A glutamate on a β-strand stood out at this site on the target, a HypC/HybG/HupF family hydrogenase formation chaperone from Nitrobacteraceae. In the modelled complex, a run of consecutive residues from a nanobody (VHH) all formed hydrogen bonds with that one acidic residue.

Target sequence: MCLGLPMTIVETDGISALCVYRGEQRPVSVLLLSNPPVGAKVLVYIDTAIRLLDEDEARLIANAIEGLSAALDGEDCDRFFADLIDREPQLPEHLRSD

Starting nanobody sequence: QVQLQESGGGLVQPGGSLRLSCAASGFTLSSYFMSWVRQAPGEGREWVSYITAIRGNTYYADSVKGRFTIARDNVKNTLYLLMDSLKSDDTAVYYCARAKSPFNKEPRDEDFDVWGQGTQVTVSS

Predicted starting complex, target first:
Amino acid sequence: MCLGLPMTIVETDGISALCVYRGEQRPVSVLLLSNPPVGAKVLVYIDTAIRLLDEDEARLIANAIEGLSAALDGEDCDRFFADLIDREPQLPEHLRSD
Amino acid sequence: QVQLQESGGGLVQPGGSLRLSCAASGFTLSSYFMSWVRQAPGEGREWVSYITAIRGNTYYADSVKGRFTIARDNVKNTLYLLMDSLKSDDTAVYYCARAKSPFNKEPRDEDFDVWGQGTQVTVSS
């Protein structure tokens, strides 16, 4: 999964945090955030928390990720990234809308 | 393959000391809360101690506080239990266990998803 995960901090020393999402747990760097508290929802990309999320944002992102994962049905991260995100300035939908 | 392998058990006199080791493979110890749990003959499992993932905070059952020390070596991916001032009541099979998810209360057996095979500790004169 190349998308950011909406994880919850369950333990932190201000540099790293143990984060959890739907049974997955792992150490995550929180150096980009200012001392996020235990219980905070964070958007994690690879092994780095990139911003804080409120509860509603975290829920919406989680729902979107689960729906997208089901729709992609095992598609590889690089293909998804290349087709949707990497082509943002040149999205096929922009051309199609014309 | 996820595995835990305990070692270091044995026979020891009352008042003696023993160090148990738990080698982890297939996962990184510092990503999980880790615990020692023991089972005395004819009894259920009793939680002994746990260590948290990031900060390495340690917690102990009242029965072992001040006598036992849980420790972790992240380079060797190995969990330890240093047991001092051993009593006959400490006789048990000692298990290393990995928590399914973090907890903030005394854990129970169903809170763990990976168990070692156990190592016997016998405290006898």

The glutamate was target Glu11, and its partners were Thr52, Ala53, Ile54 and Arg55 in the binder's CDR2. Binder Ile54 also lay across a patch that included target Ala17 and Leu18. CDR1 met target Leu18, Gln25 and Pro27, while Pro102 in CDR3 rested on target Val10 and Val20. Residues are numbered sequentially along each chain, without an antibody numbering scheme.

Nothing was measured in a laboratory: every structure and every effect was a computed prediction. Each design was compared with the parent sequence, meaning the best one found up to that point.

R55K, in CDR2, left predicted affinity about the same. Binder Arg55 had lain against target Glu11 and Thr12, hydrogen bonding to Glu11 through its own backbone and also to the backbone of Thr12. Lysine kept the positive charge and everything except the bond to Thr12, which suggests that this bond added little. Arginine stayed in the parent sequence.

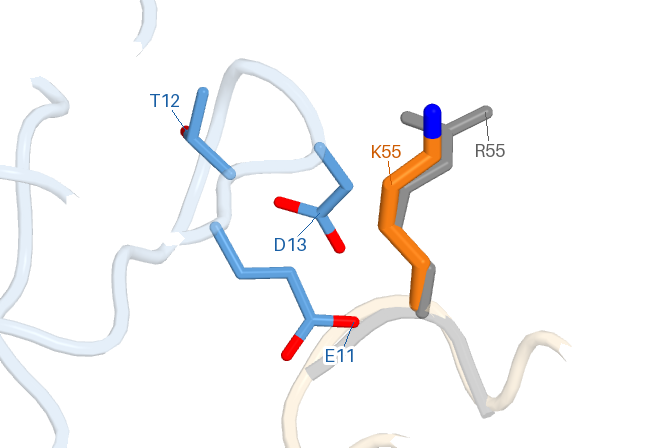
R55K is shown with the old side chain in gray, the new one in orange, and target Glu11, Thr12 and Asp13 in blue. Throughout, dashed lines are the polar contacts of just the one model drawn; the text counts only contacts that most of the models share.

S30G, in CDR1, lowered predicted affinity and was dropped. The serine had only grazed target Pro27, yet with glycine the nanobody could not be placed reliably on the target. Glycine allows the backbone more freedom, so a looser CDR1 is one possible explanation.

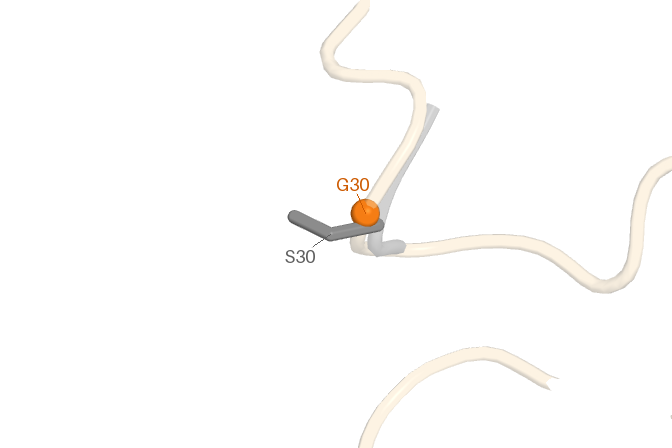
S30G is shown in close-up, with no target residue near enough to draw.

With Y32N, predicted affinity was lower, so the tyrosine was retained. Its ring had rested against target Gln25, whereas the asparagine design had no dependable binding geometry. A short polar amide probably could not replace the broad surface that an aromatic ring offers a glutamine.

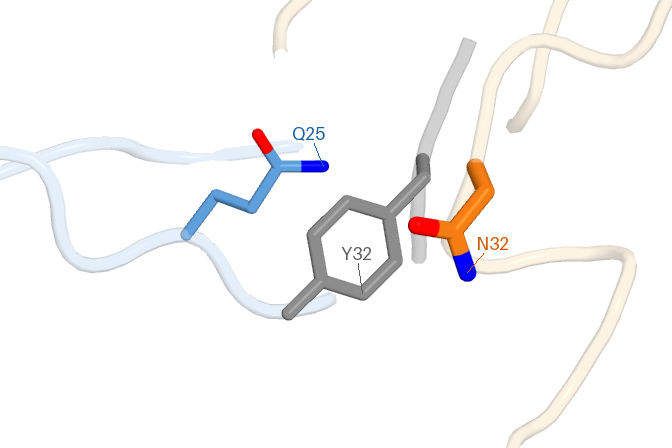
Y32N is shown beside target Gln25.

The CDR3 mutation S101D also gave lower predicted affinity and was discarded. Binder Ser101 had made only glancing contact with target Gln25, and the mutant's placement was uncertain. Aspartate may have been unwelcome because it brought a negative charge near target Glu24 and the nonpolar Val20.

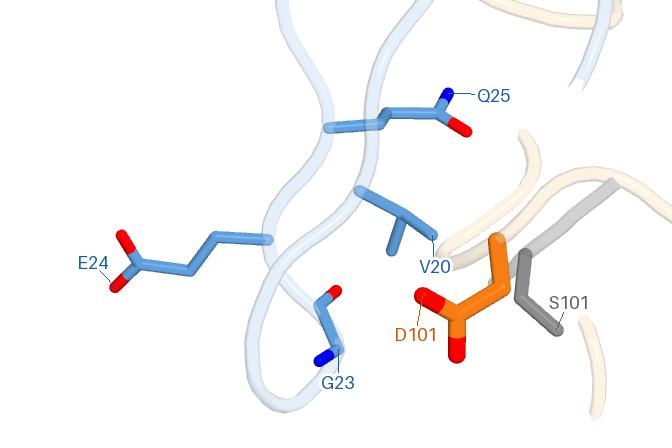
S101D is shown with target Val20, Gly23, Glu24 and Gln25.

N104D, further along CDR3, made no real difference to predicted affinity and was not adopted. Neither asparagine nor aspartate touched the target consistently, which may be why the added charge was tolerated here. Elsewhere, binder Arg55 lost its packing against target Thr12 at no evident cost.

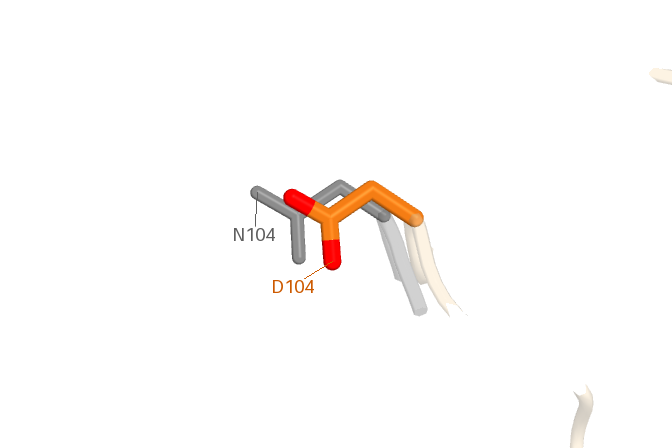
N104D is shown without target residues, as none lay close enough.

Predicted affinity was far lower with I54V. In CDR2, the isoleucine had contacted target Glu11, Thr12, Asp13, Ser16, Ala17, Leu18 and Pro27, while its backbone hydrogen bonded to Glu11. Valine is similarly branched and just one carbon smaller, but it yielded no convincing complex. The patch seemed to need the full reach of isoleucine, which was kept.

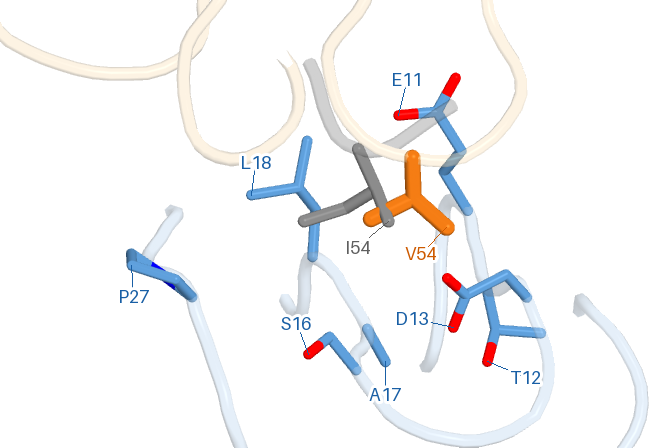
I54V is shown among target Glu11, Thr12, Asp13, Ser16, Ala17, Leu18 and Pro27.

S30N raised predicted affinity and became part of the parent sequence. Asparagine brushed target Pro27 as lightly as serine had, and neighboring binder Ser31 stopped packing against that proline. The contacts therefore did not explain the gain. Taken with the glycine result, it may reflect an influence of position 30 on the shape of CDR1.

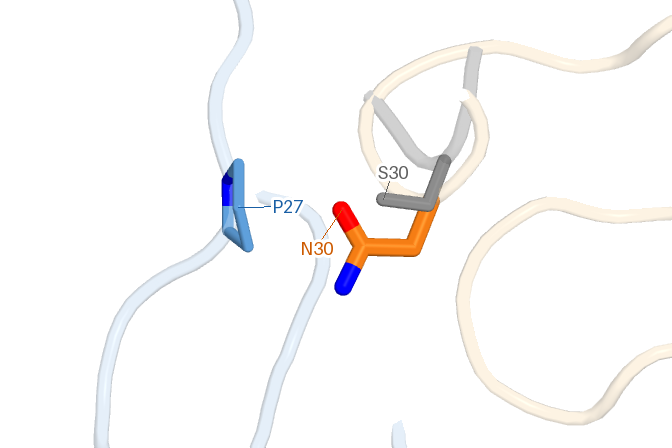
S30N is shown next to target Pro27.

F33Y, made on this new parent, gave lower predicted affinity and was set aside. The phenylalanine in CDR1 had sat against target Leu18, a natural pairing of nonpolar side chains. Tyrosine only skimmed target Val10, Glu11 and Leu18. In this background, accommodating its extra hydroxyl may have eased the ring away from the leucine.

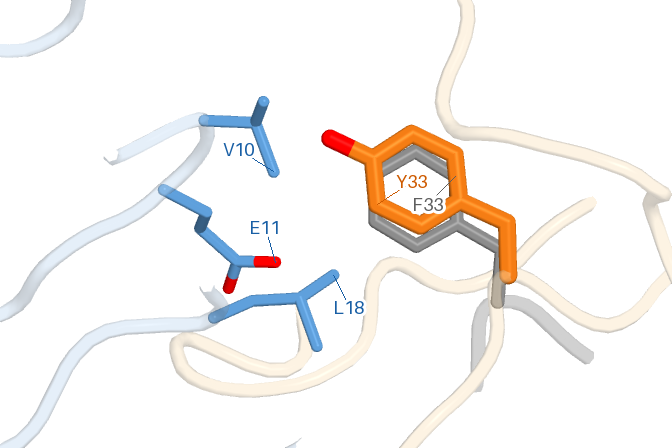
F33Y is shown with target Val10, Glu11 and Leu18.

I54Y sent predicted affinity far lower, and the parent sequence stood. Where isoleucine had fitted against target Glu11 to Asp13 and Ser16 to Leu18, tyrosine left the nanobody without a trustworthy position. Its large, rigid ring probably did not fit. Since the smaller valine had also fared badly, shape appeared to matter closely here.

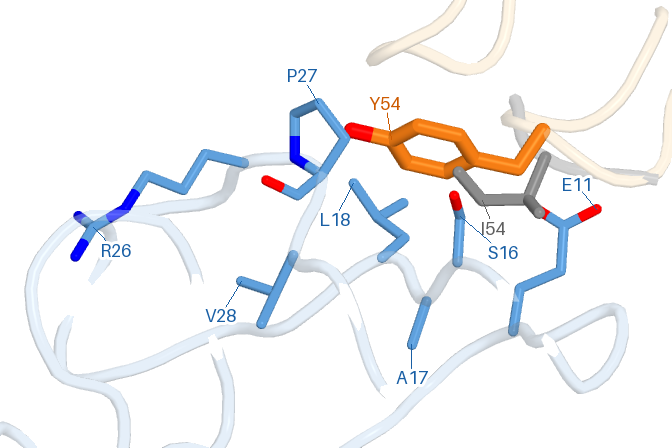
I54Y is laid onto the earlier design's pose, with target Glu11, Ser16, Ala17, Leu18, Arg26, Pro27 and Val28.

The design carrying L29F had higher predicted affinity, and the mutation joined S30N in the parent sequence. Neither leucine nor phenylalanine at this CDR1 position made lasting contact with the target, and the only other change was that binder Arg55 no longer packed against target Glu11. The contacts offered no reason for the improvement. This position often points into an antibody domain, so the larger ring might have supported the loop from beneath.

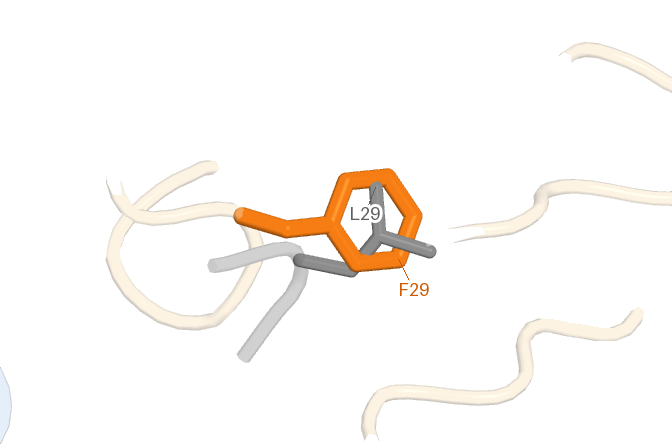
L29F is shown in close-up, with no target residue within drawing distance.

For I54N, predicted affinity was much lower, and the mutation was rejected. The parent's isoleucine had been nestled against target Glu11, Asp13, Ser16, Ala17 and Leu18, but no reliable arrangement emerged with asparagine. Although roughly similar in size, asparagine is polar and differently branched, and so was presumably a poor cover for the alanine and leucine.

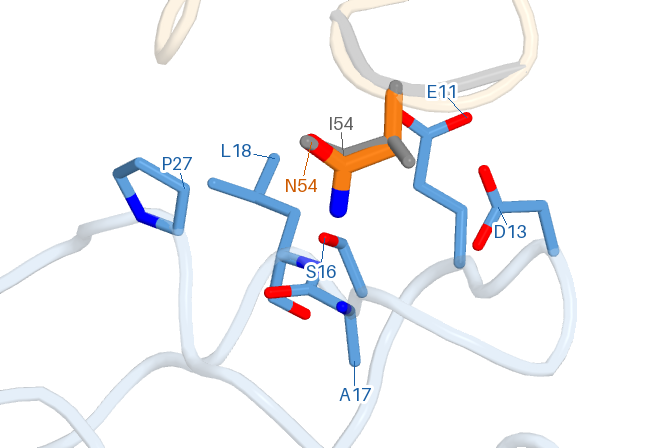
I54N is superimposed on the earlier design's pose, with target Glu11, Asp13, Ser16, Ala17, Leu18 and Pro27.

F33Y, repeated now that the parent included L29F, left predicted affinity essentially unchanged. This time tyrosine held the contact with target Leu18 just as phenylalanine did. The two results together suggest that packing on the leucine was what counted, and they show that a mutation's effect can depend on its background. Phenylalanine remained.

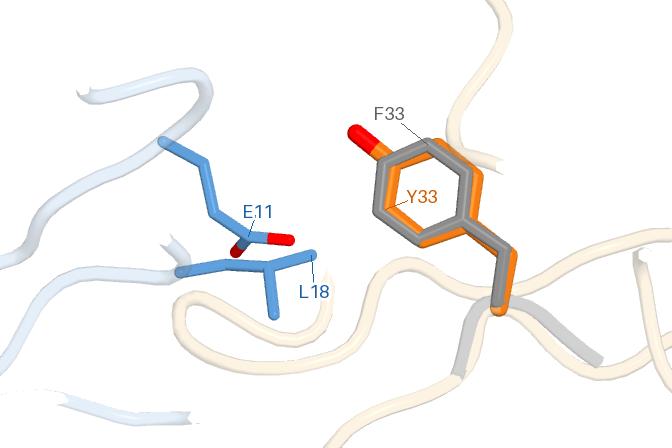
F33Y is shown beside target Glu11 and Leu18.

S31K lowered predicted affinity sharply and was not carried forward. Binder Ser31, in CDR1, had hydrogen bonded through its backbone to target Gln25, and the lysine design could not be positioned with any certainty. A long, charged side chain may have lacked room where the loop ran so near the target.

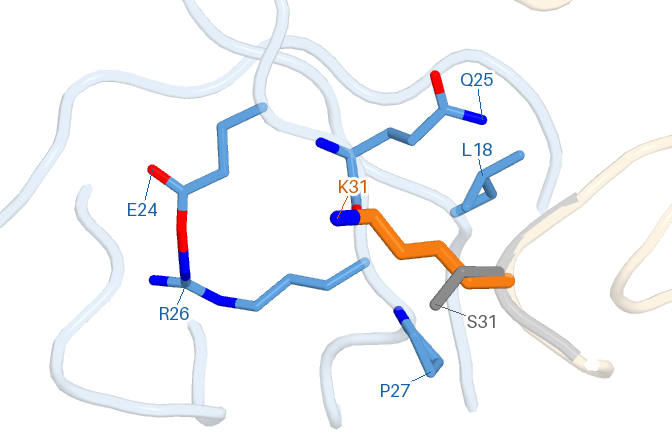
S31K is laid onto the earlier design's pose, with target Leu18, Glu24, Gln25, Arg26 and Pro27.

With S31L, predicted affinity was again far lower, so serine stayed. No well-defined complex remained in which to judge the backbone bond to target Gln25. Because leucine is uncharged, bulk seemed a likelier common cause than the charge of lysine.

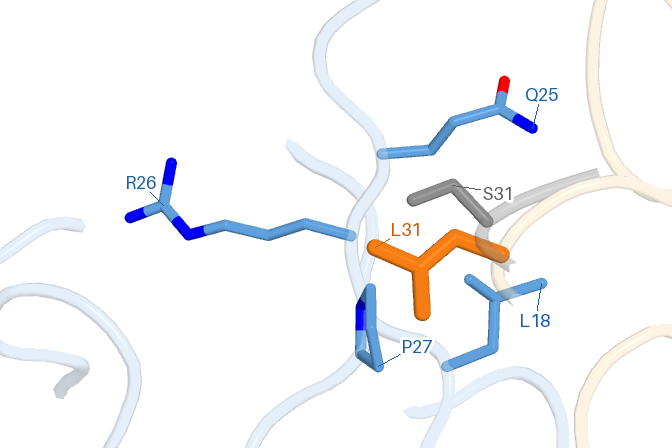
S31L is overlaid on the earlier design's pose, with target Leu18, Gln25, Arg26 and Pro27.

S31I likewise produced much lower predicted affinity and was dropped. Isoleucine preserved the backbone bond to target Gln25 and added packing against target Pro27, while binder Pro102 gained contact with Gln25. However, binder Ile54 lost touch with target Ser16. The branched side chain may have shifted the nanobody at the expense of CDR2, a reminder that new contacts need not make a better interface.

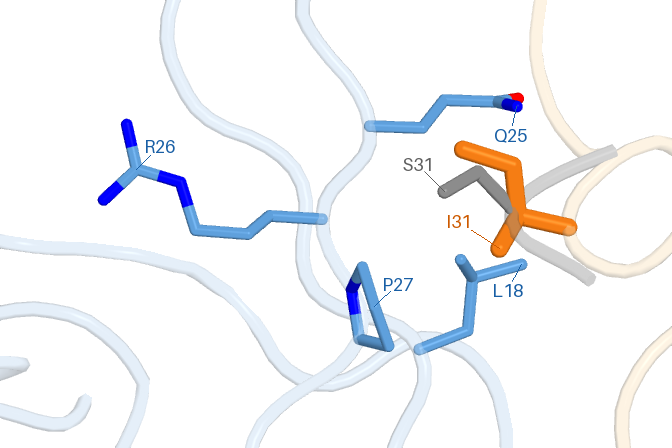
S31I is shown with target Leu18, Gln25, Arg26 and Pro27.

When R55K was tried on the parent carrying L29F/S30N, predicted affinity held about level. Lysine kept the backbone bond to target Glu11 and the packing against Thr12. It lost the hydrogen bond to the Thr12 backbone but came to rest against target Asp13. Either long, basic side chain seemed to suit this acidic stretch, and arginine was retained.

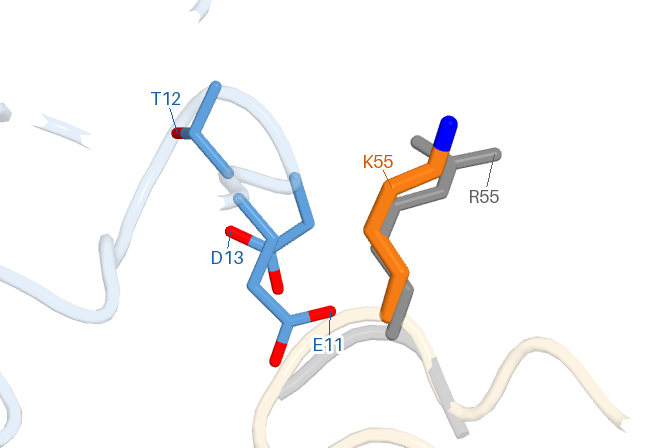
R55K is shown alongside target Glu11, Thr12 and Asp13.

Predicted affinity fell far below the parent's with S31Q, which was discarded. The serine's backbone bond to target Gln25 could not be assessed in the mutant, whose binding geometry was uncertain. Glutamine is polar, neutral and flexible, yet it did as poorly as the charged and hydrophobic replacements, again pointing to size.

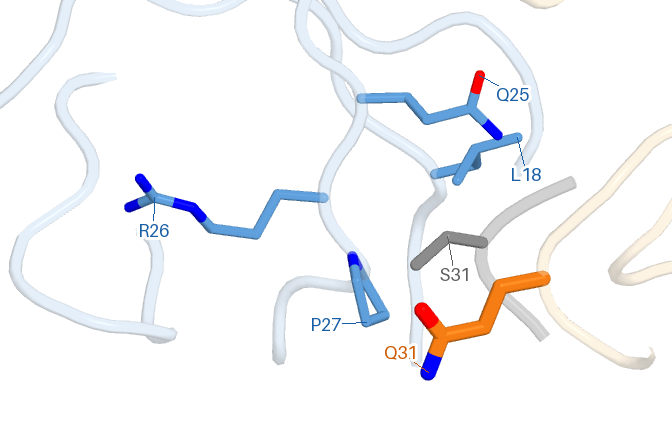
S31Q is shown near target Leu18, Gln25, Arg26 and Pro27.

S31A gave higher predicted affinity and was taken into the parent sequence. Alanine maintained the backbone bond to target Gln25, and binder Thr28 and Asn30 now both settled against target Pro27. Removing the serine hydroxyl probably let CDR1 sit more snugly, consistent with the penalty for every larger side chain tried there.

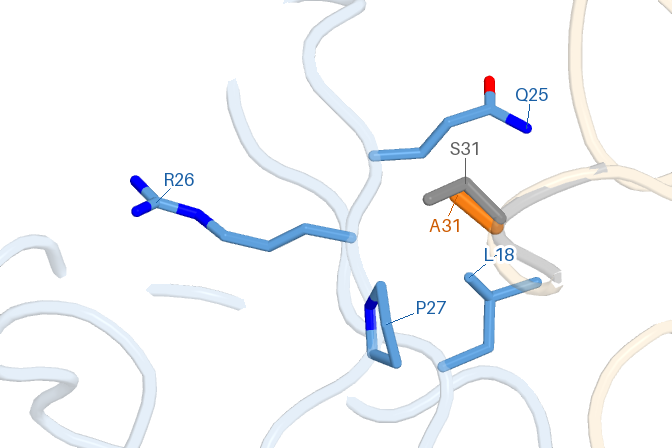
S31A is shown with target Leu18, Gln25, Arg26 and Pro27.

The best design overall was L29F/S30N/S31A. Its predicted affinity was far higher than that of the starting nanobody, although confidence in its modelled interface was only moderate.

Final nanobody sequence: QVQLQESGGGLVQPGGSLRLSCAASGFTFNAYFMSWVRQAPGEGREWVSYITAIRGNTYYADSVKGRFTIARDNVKNTLYLLMDSLKSDDTAVYYCARAKSPFNKEPRDEDFDVWGQGTQVTVSS

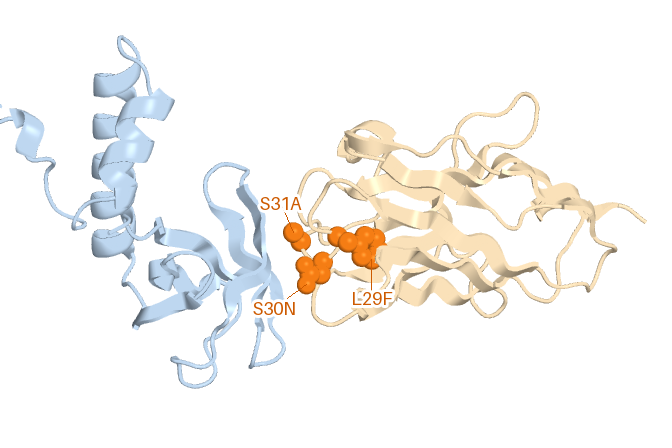
The whole final complex is shown with the target in pale blue, the binder in pale orange, and the side chains changed by L29F/S30N/S31A as orange spheres.

For this target, the predictions favor a binder whose CDR2 residues 52 to 55 hydrogen bond to target Glu11, largely through their backbone. Isoleucine is strongly preferred at binder position 54, covering target Ser16, Ala17 and Leu18, while position 55 accepts arginine or lysine. Aromatic residues support the interface, with binder Tyr32 on target Gln25 and binder Phe33 on target Leu18, where tyrosine was at best equivalent. Binder Pro102 covers target Val10 and Val20, though it was never varied.

In the rest of CDR1, the predictions favor phenylalanine at 29, asparagine at 30 and a very small residue at 31, with alanine the best of those tried. That combination keeps the backbone bond to target Gln25 and lays the loop against target Pro27. The changes to avoid in the binder are bulk at 31, a smaller, aromatic or polar substitute for Ile54, glycine at 30, asparagine in place of the ring at 32, and aspartate at 101.